The target was a diguanylate cyclase from Sulfurospirillum, a member of the enzyme family that makes the bacterial messenger cyclic di-GMP. Its site was a helical surface mixing hydrophobic and charged side chains, addressed by an 86-residue minibinder. All structures here were computer models, and all binding effects were predicted from them rather than measured.

Target sequence: MNKQLQELTDLTMKEIRNLEIVLPEIYRDIFYSKAKDLGIKLSDIDKEAAMLYALRKIQLIRNETERSASALKENVMNAKIAITNKDNMALQFIENNMIELETRIASLLEELYIDELTRLYNRRWLFEKFLKDDHFTSSGHLAFVDLNHFKDVNDQFGHLVGDKVLHVIGKVLMKVPHTSAIRFAGDEFIILSEQHDEEEIHKILHTVNQNLLKTPFKHNKELFYIDFSFGVASFKAKDSFKKVLEDADTKMYDYKKSLK

Starting binder: MESVPDEFFYEALENIPQAEKFVAAFPSLSFDGDGSSDSDTGDVLIDLVERVKSPSSGDDELLKRILARIFFIIYLLKERLKVLKV

In silico complex, binder last:
């Protein structure tokens, strides 16, 4: 087990070595590909892959932070020299360097809050940018969304097809106007709206679901459909996220039962 | 996150102790072999802030923009450090 994981890690690291930033999906796809080539079962690998991904991501972030800190220090020192010499061309060059550095760091920081597979916000964005101490700071509605039969898609067609389904679902949910969409876990999503009332969100998501049922997914000339169940709960400033999510989850479960 | 509010820039420029806090955060990252160079950068940054706070320089508008960007970059790096510590 440890020897197999070390070999998988080494092979994955060798392939990603030239990448400046390794996104979760890219690392996982390479890791799963190497595991498949070696015939290693994925259930144990999913836990180890998540840990190895976190370690590599931390290392990459550390290396880029060091480069950024070094570049910043150099330009601060050069600014002192340019001011001393009254060299406005050097100061303009330094300003351009700072603009480029700022843009690069801001772009990399934004990726910390984005799920790479779906391009939706991730859990980190929800808890760090939208919530405060696990409580809402505004009023609105939360929709909890769960893909129906997603495990069956993975079991029948493999994880790569499942990932393509998640990617498409992410694109679909991102287009819901005036909302923030989050991939909360595996096949679970959250839609946050501060502008729509409960009936509007329910109608929008119902329409999205109906369109999914009309649009097949295709793999190896096989057609299949995916849809979702959802429940909508209201929130107000200072409401507990956990309680609002539990309410939405209950309504989603009731929705599932009514479809049977 | 794409644009920084003007009050952030002006608050950082007007407050030398706050600027020192931003610079002081970098030595704790252990990015160099001995850390002594971080105090030099801090001293230079403080000198530049003091120059900008002087009321007499028209040449300092470019320096003000550079300093505002430096402090915003320090802020962004501090946000990245939260990931490394958590």
């Amino acid at each position: 087990m440890n020897k197999q994981l070390q070999e998988l890690t080494d092979l994955t690291m060798k392939e990603i070595r030239n990448l400046e930033i390794v996104l979760p999906e890219i690392y996982r796809d390479i890791f799963y590909s190497k595991a498949k080539d070696l015939g290693i079962k994925l259930s144990d690998i999913d836990k180890e892959a998540a840990m190895l991904y976190a370690l590599r991501k931390i290392q990459l972030i550390r290396n880029e932070t060091e480069r950024s800190a070094s570049a910043l220090k150099e330009n601060v020192m050069n600014a002192k020299i340019a001011i001393t010499n009254k060299d406005n061309m050097a100061l303009q060059f330094i300003e351009n360097n700072m603009i480029e550095l700022e843009t690069r760091i801001a772009s990399l920081l934004e990726e910390l809050y984005i799920d790479e597979l779906t391009r939706l916000y991730n859990r980190r964005w929800l808890f760090e940018k939208f919530l405060k101490d696990d409580h809402f700071t505004s009023s609105g509605h939360l929709a909890f969304v769960d893909l129906n039969h997603f495990k069956d898609v993975n079991d029948q067609f493999g994880h790569l097809v499942g990932d393509k389904v998640l990617h498409v679902i992410g694109k679909v949910l991102m287009k819901v106007p005036h909302t923030s969409a989050i991939r909360f876990a595996g096949d679970e999503f959250i839609i946050l709206s501060e502008q729509h009332d409960e009936e509007e969100i329910h109608k929008i998501l119902h329409t999205v679901n109906q369109n999914l049922l009309k649009t097949p997914f295709k793999h190896n000339k096989e057609l299949f459909y995916i849809d979702f169940s959802f429940g909508v709960a209201s929130f107000k400033a200072k409401d507990s996220f956990k309680k609002v999510l539990e309410d939405a989850d209950t309504k989603m479960y009731d929705y599932k039962k009514s479809l049977k | 996150m794409e644009s920084v509010p003007d009050e952030f820039f002006y608050e950082a420029l007007e407050n030398i102790p706050q600027a020192e806090k931003f610079v002081a955060a970098f030595p704790s990252l252990s990015f160099d072999g001995d850390g002594s160079s971080d105090s030099d950068t801090g001293d230079v940054l403080i000198d530049l802030v003091e120059r900008v706070k002087s009321p007499s320089s028209g040449d300092d508008e470019l320096l003000k923009r550079i300093l505002a960007r430096i402090f915003f970059i320090i802020y962004l790096l501090k946000e990245r450090l939260k990931v490394l510590k958590v």

Each step mutated the incumbent, the best design so far, and was compared with it. Mutations always refer to the binder.

The first step combined L48E in helix 3 with L62Y in helix 4. The predicted verdict was a severely impaired binder. The leucines had rested against target K80 and against L91 and E95, respectively. The variant could not be docked reliably, so its contacts offered no explanation, and both leucines stayed.

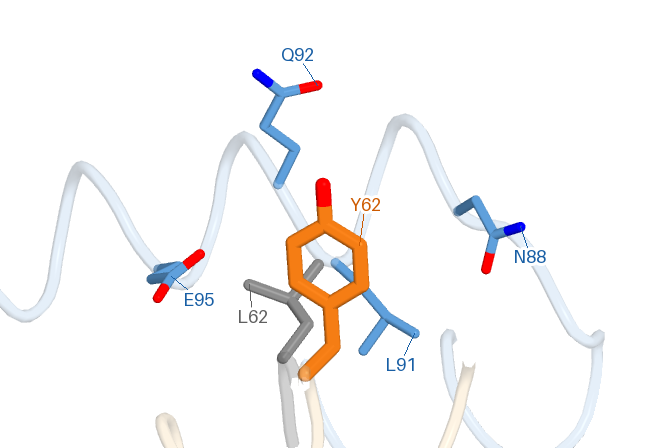
L62Y near target N88, L91, Q92 and E95, with the old side chain gray, the new one orange and target residues blue. Each close-up shows one of several predicted models, with close polar atoms joined by dashes; only those that persist from model to model count as bonds in the text.

Next came I73N and L77M in helix 4. Relative to the incumbent, this pair was predicted to bind far worse. I73 had nestled among target L72, M98, L101, E102 and I105, while L77 met A69 and I105. No dependable complex emerged, although burying a polar asparagine in such greasy surroundings was a plausible liability.

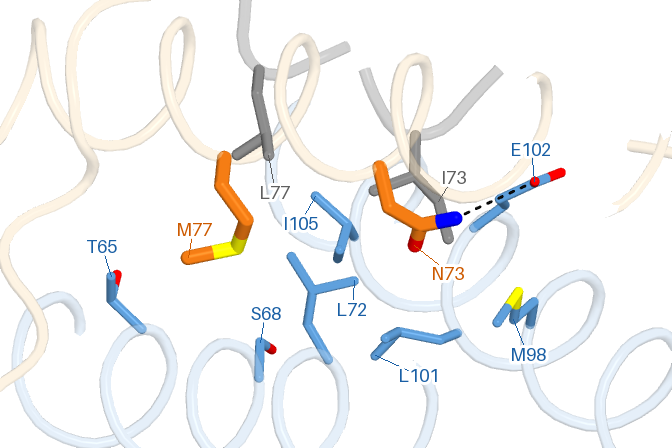
I73N and L77M with target L72, M98, L101, E102 and I105.

With I66V and E79R, both in helix 4, predicted binding went down. The shorter valine kept target L91 and E95 but no longer reached I94. Position 79 gave up its contact with target L109 and placed a positive charge near K129. Either lost packing or repulsion could have been responsible.

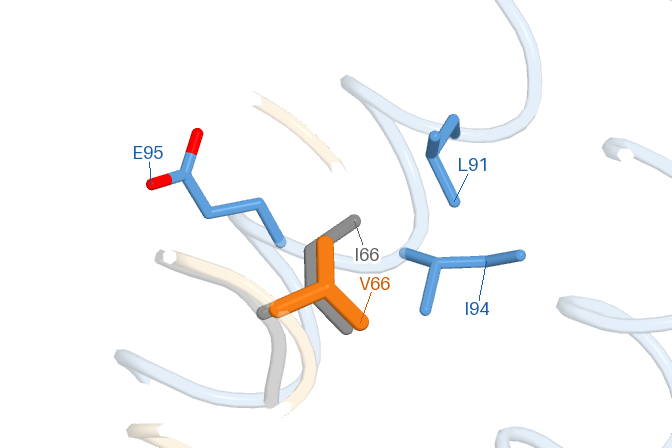
I66V with target L91, I94 and E95.

After L48Y and E79R, the binder showed a large loss in predicted affinity. These replaced the residues lying against target K80 and L109, but the new complex was too uncertain to interpret. Both severe losses involving position 48 hinted that leucine suited it, though it was never mutated alone.

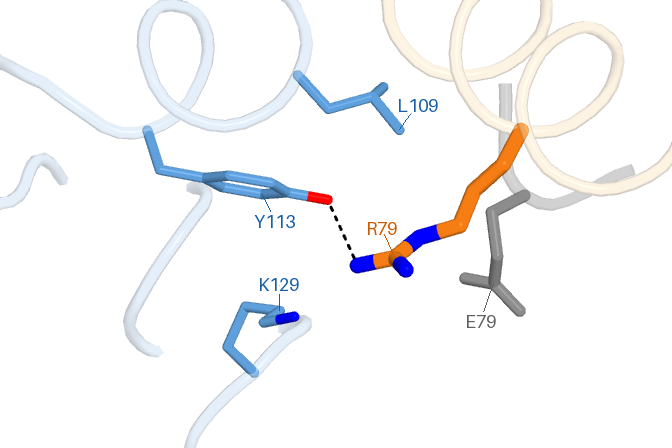
E79R with target L109, Y113 and K129.

For L62R with I66F, the modelled verdict was a badly impaired binder. Both helix 4 residues lost target L91, although R62 formed a salt bridge with E95 and F66 reached A79 and M98. Elsewhere, binder S37 gained target K73, but the D47 bridge to target K80 vanished, as did binder contacts from F31 to T65 and L63 to I83. The bulkier pair may have unseated the binder, so the starting design remained the incumbent.

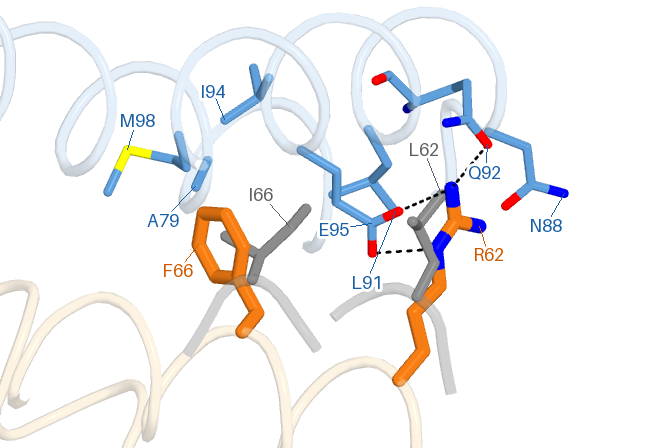
I66F and L62R with target A79, L91, I94, E95 and M98.

The following step paired D47E in helix 3 with R80I in helix 4. Compared with the incumbent, it was expected to bind better. The longer glutamate preserved the salt bridge to target K80 and also packed against that lysine. Isoleucine at 80 let go of target I61, kept T65 and L108, and added L109 and L112, a leucine-rich patch that plausibly preferred a nonpolar partner. The pair became the new incumbent.

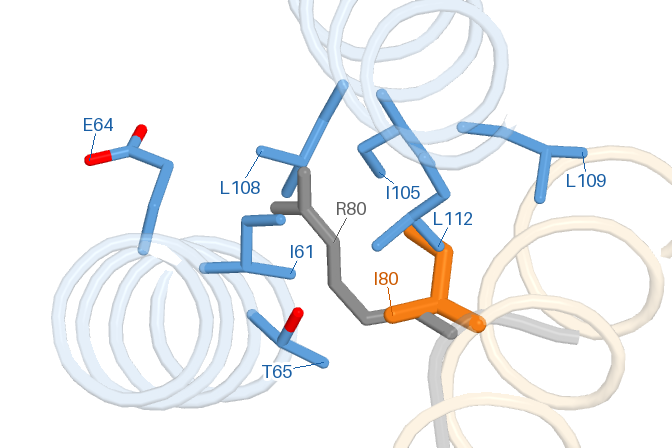
R80I with target I61, T65, L108, L109 and L112.

Under E2L and I70L, computed binding fell. Position 2, in the N-terminal loop, went from grazing target E102 to touching A106 and E110. In helix 4, L70 met the same target L72, V76 and M98 as before. Binder F26 gained target K73, while binder L84 lost I61. These exchanges did not clearly explain the decline, and neither mutation was kept.

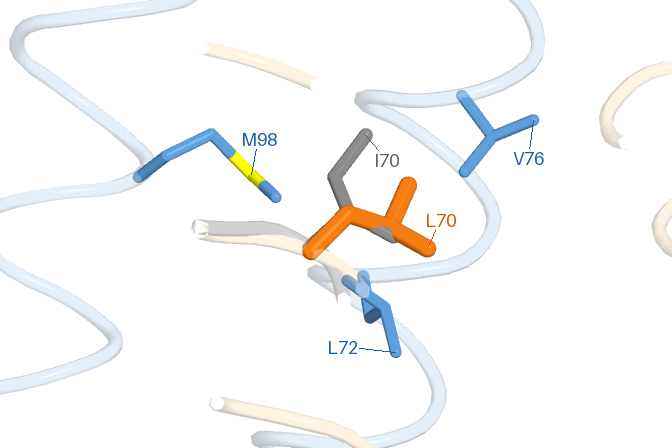
I70L with target L72, V76 and M98.

After L45V in helix 3 and V83I in helix 4, the binder showed a gain in predicted affinity. Position 45 still touched target V76. The larger isoleucine at 83 retained target L112 and R124 and extended to Y113, while binder F26 picked up K73. Fuller packing near the helix end was a reasonable explanation, though neither mutation was isolated. Both were carried forward.

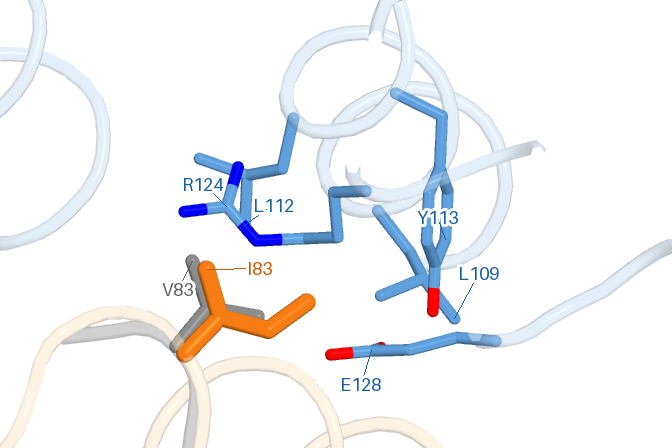
V83I with target L112, Y113 and R124.

D59E with L76R drew the predicted verdict of an impaired binder. Loop position 59 had no lasting target contact in either form. In helix 4, R76 kept target I105 and added L109, but approached the positive K129, as R79 had. Nearby, binder I66 traded target I94 for M98, and binder R69 gained a bridge to E95. Repulsion may have outweighed the additions, and the incumbent stood.

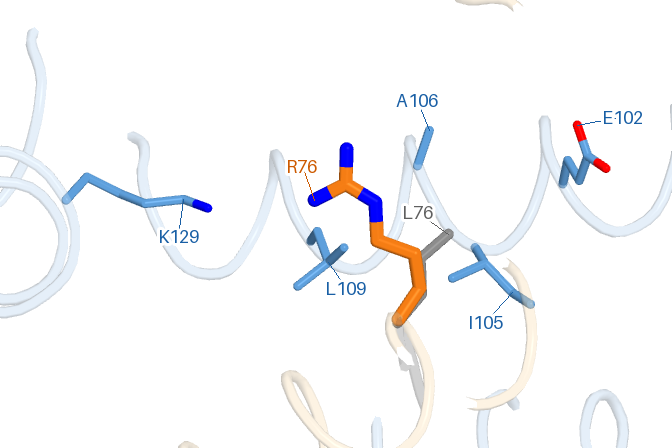
L76R with target I105, L109 and K129.

I80L and L84F, at the end of helix 4, were then predicted to bind worse than the incumbent. Leucine at 80 gained target I105 but surrendered T65 and L112, while F84 added I58 to its existing I61 and R62 contacts. Binder I73 lost target I105, and F26 lost K73. Shape therefore seemed to matter here as well as hydrophobicity.

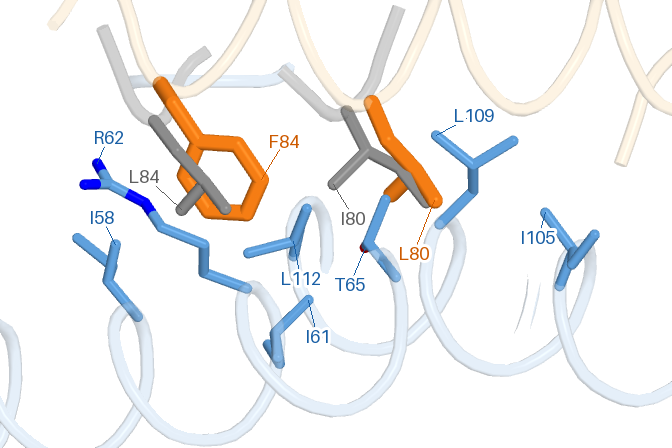
I80L and L84F with target I58, I61, R62, T65, I105 and L112.

With R65M and I73T in helix 4, modelled binding dropped. Methionine replaced a salt bridge to target E95 with simple packing, although binder R69 took over the bridge. T73 held only target L72, abandoning M98, L101, E102 and I105. Together with the earlier asparagine variant, this suggested that position 73 needed a substantial hydrophobic side chain.

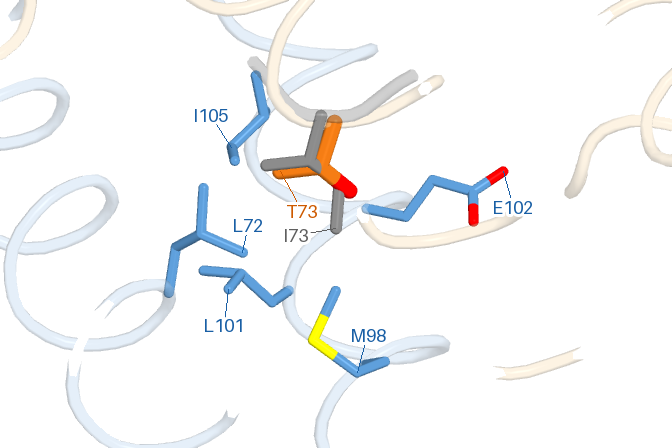
I73T with target L72, M98, L101, E102 and I105.

After D38F and V44M in helix 3, predicted affinity was below the incumbent's. F38 exchanged a salt bridge to target K73 for contacts with A69 and L72, while binder F26 lost both L72 and K73, perhaps displaced by the new ring. M44 kept target M77 and K80 but lost V76. Added packing from binder L48 onto A79 and K80 apparently did not compensate.

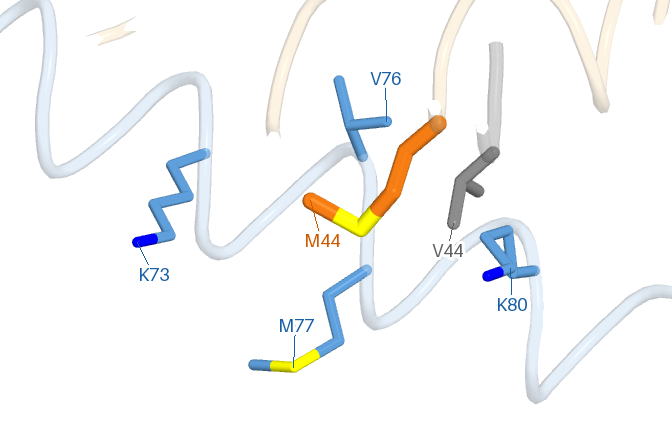
V44M with target K73, V76, M77 and K80.

For E2A with L29N in helix 2, the computed verdict was an impaired binder. A2 just brushed target E102, where the glutamate had no steady partner, and N29 lost the leucine's faint contact with A69. Such marginal changes explained little, though L29 might have supported the binder's own fold.

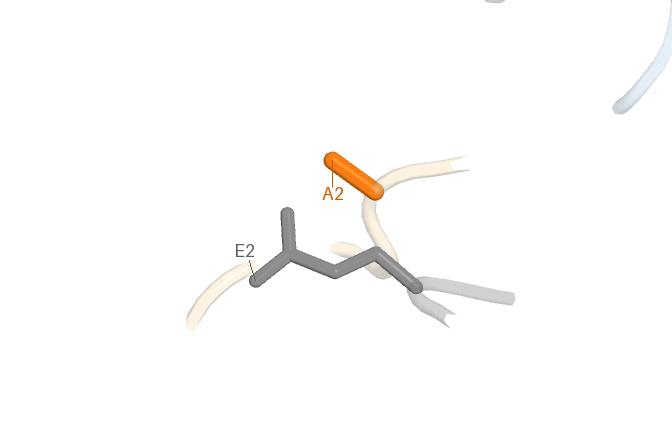
E2A, with no target residue close enough to be drawn.

Against the incumbent, E47D with R69E was expected to bind worse. Returning to aspartate in helix 3 lost the bridge to target K80, although the starting design had made it with that same residue. In helix 4, E69 still lay against target M98 and I99, but attraction to E102 became a like-charge encounter. Poorer charge pairing was the likely cause, and both mutations were discarded.

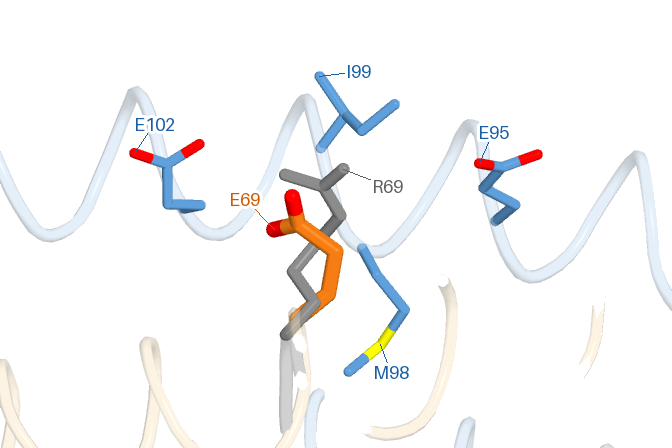
R69E with target E95, M98, I99 and E102.

The best design overall thus carried L45V, D47E, R80I and V83I. It was predicted to bind far better than the start, with a confidently modelled interface.

Final binder: MESVPDEFFYEALENIPQAEKFVAAFPSLSFDGDGSSDSDTGDVVIELVERVKSPSSGDDELLKRILARIFFIIYLLKEILKILKV

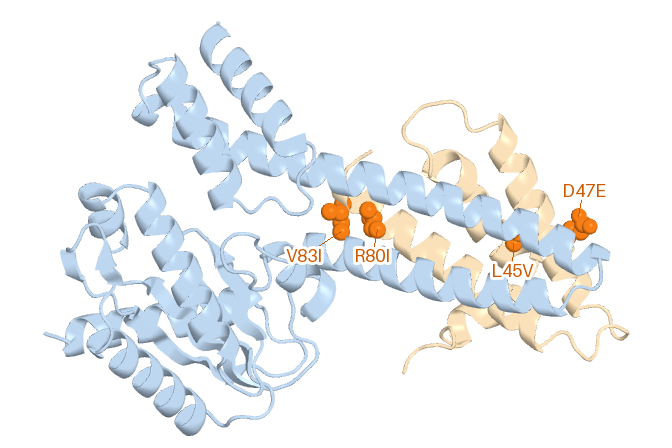
The final complex, with the target pale blue, the binder pale orange and side chains that differ from the start as orange spheres.

The predictions favored a hydrophobic face along binder helix 4: L62 and I66 against target L91, I70 and I73 around L72 and M98, L76 and L77 on I105, and isoleucines at 80 and 83 around L112. Binder F26 and F31 covered target L72 and T65, while helix 3 placed valines against V76 and L48 against I83. Around this core, they favored acidic binder residues at 38 and 47 for target K73 and K80, and arginines at 65 and 69 for E95 and E102.

Because mutations came in pairs, individual lessons remained inferences. The features to avoid appeared to be small polar residues at binder position 73, positive charge at 76 or 79 near target K129, negative charge at 69, and aromatic replacements at 38, 48, 62, 66 or 84.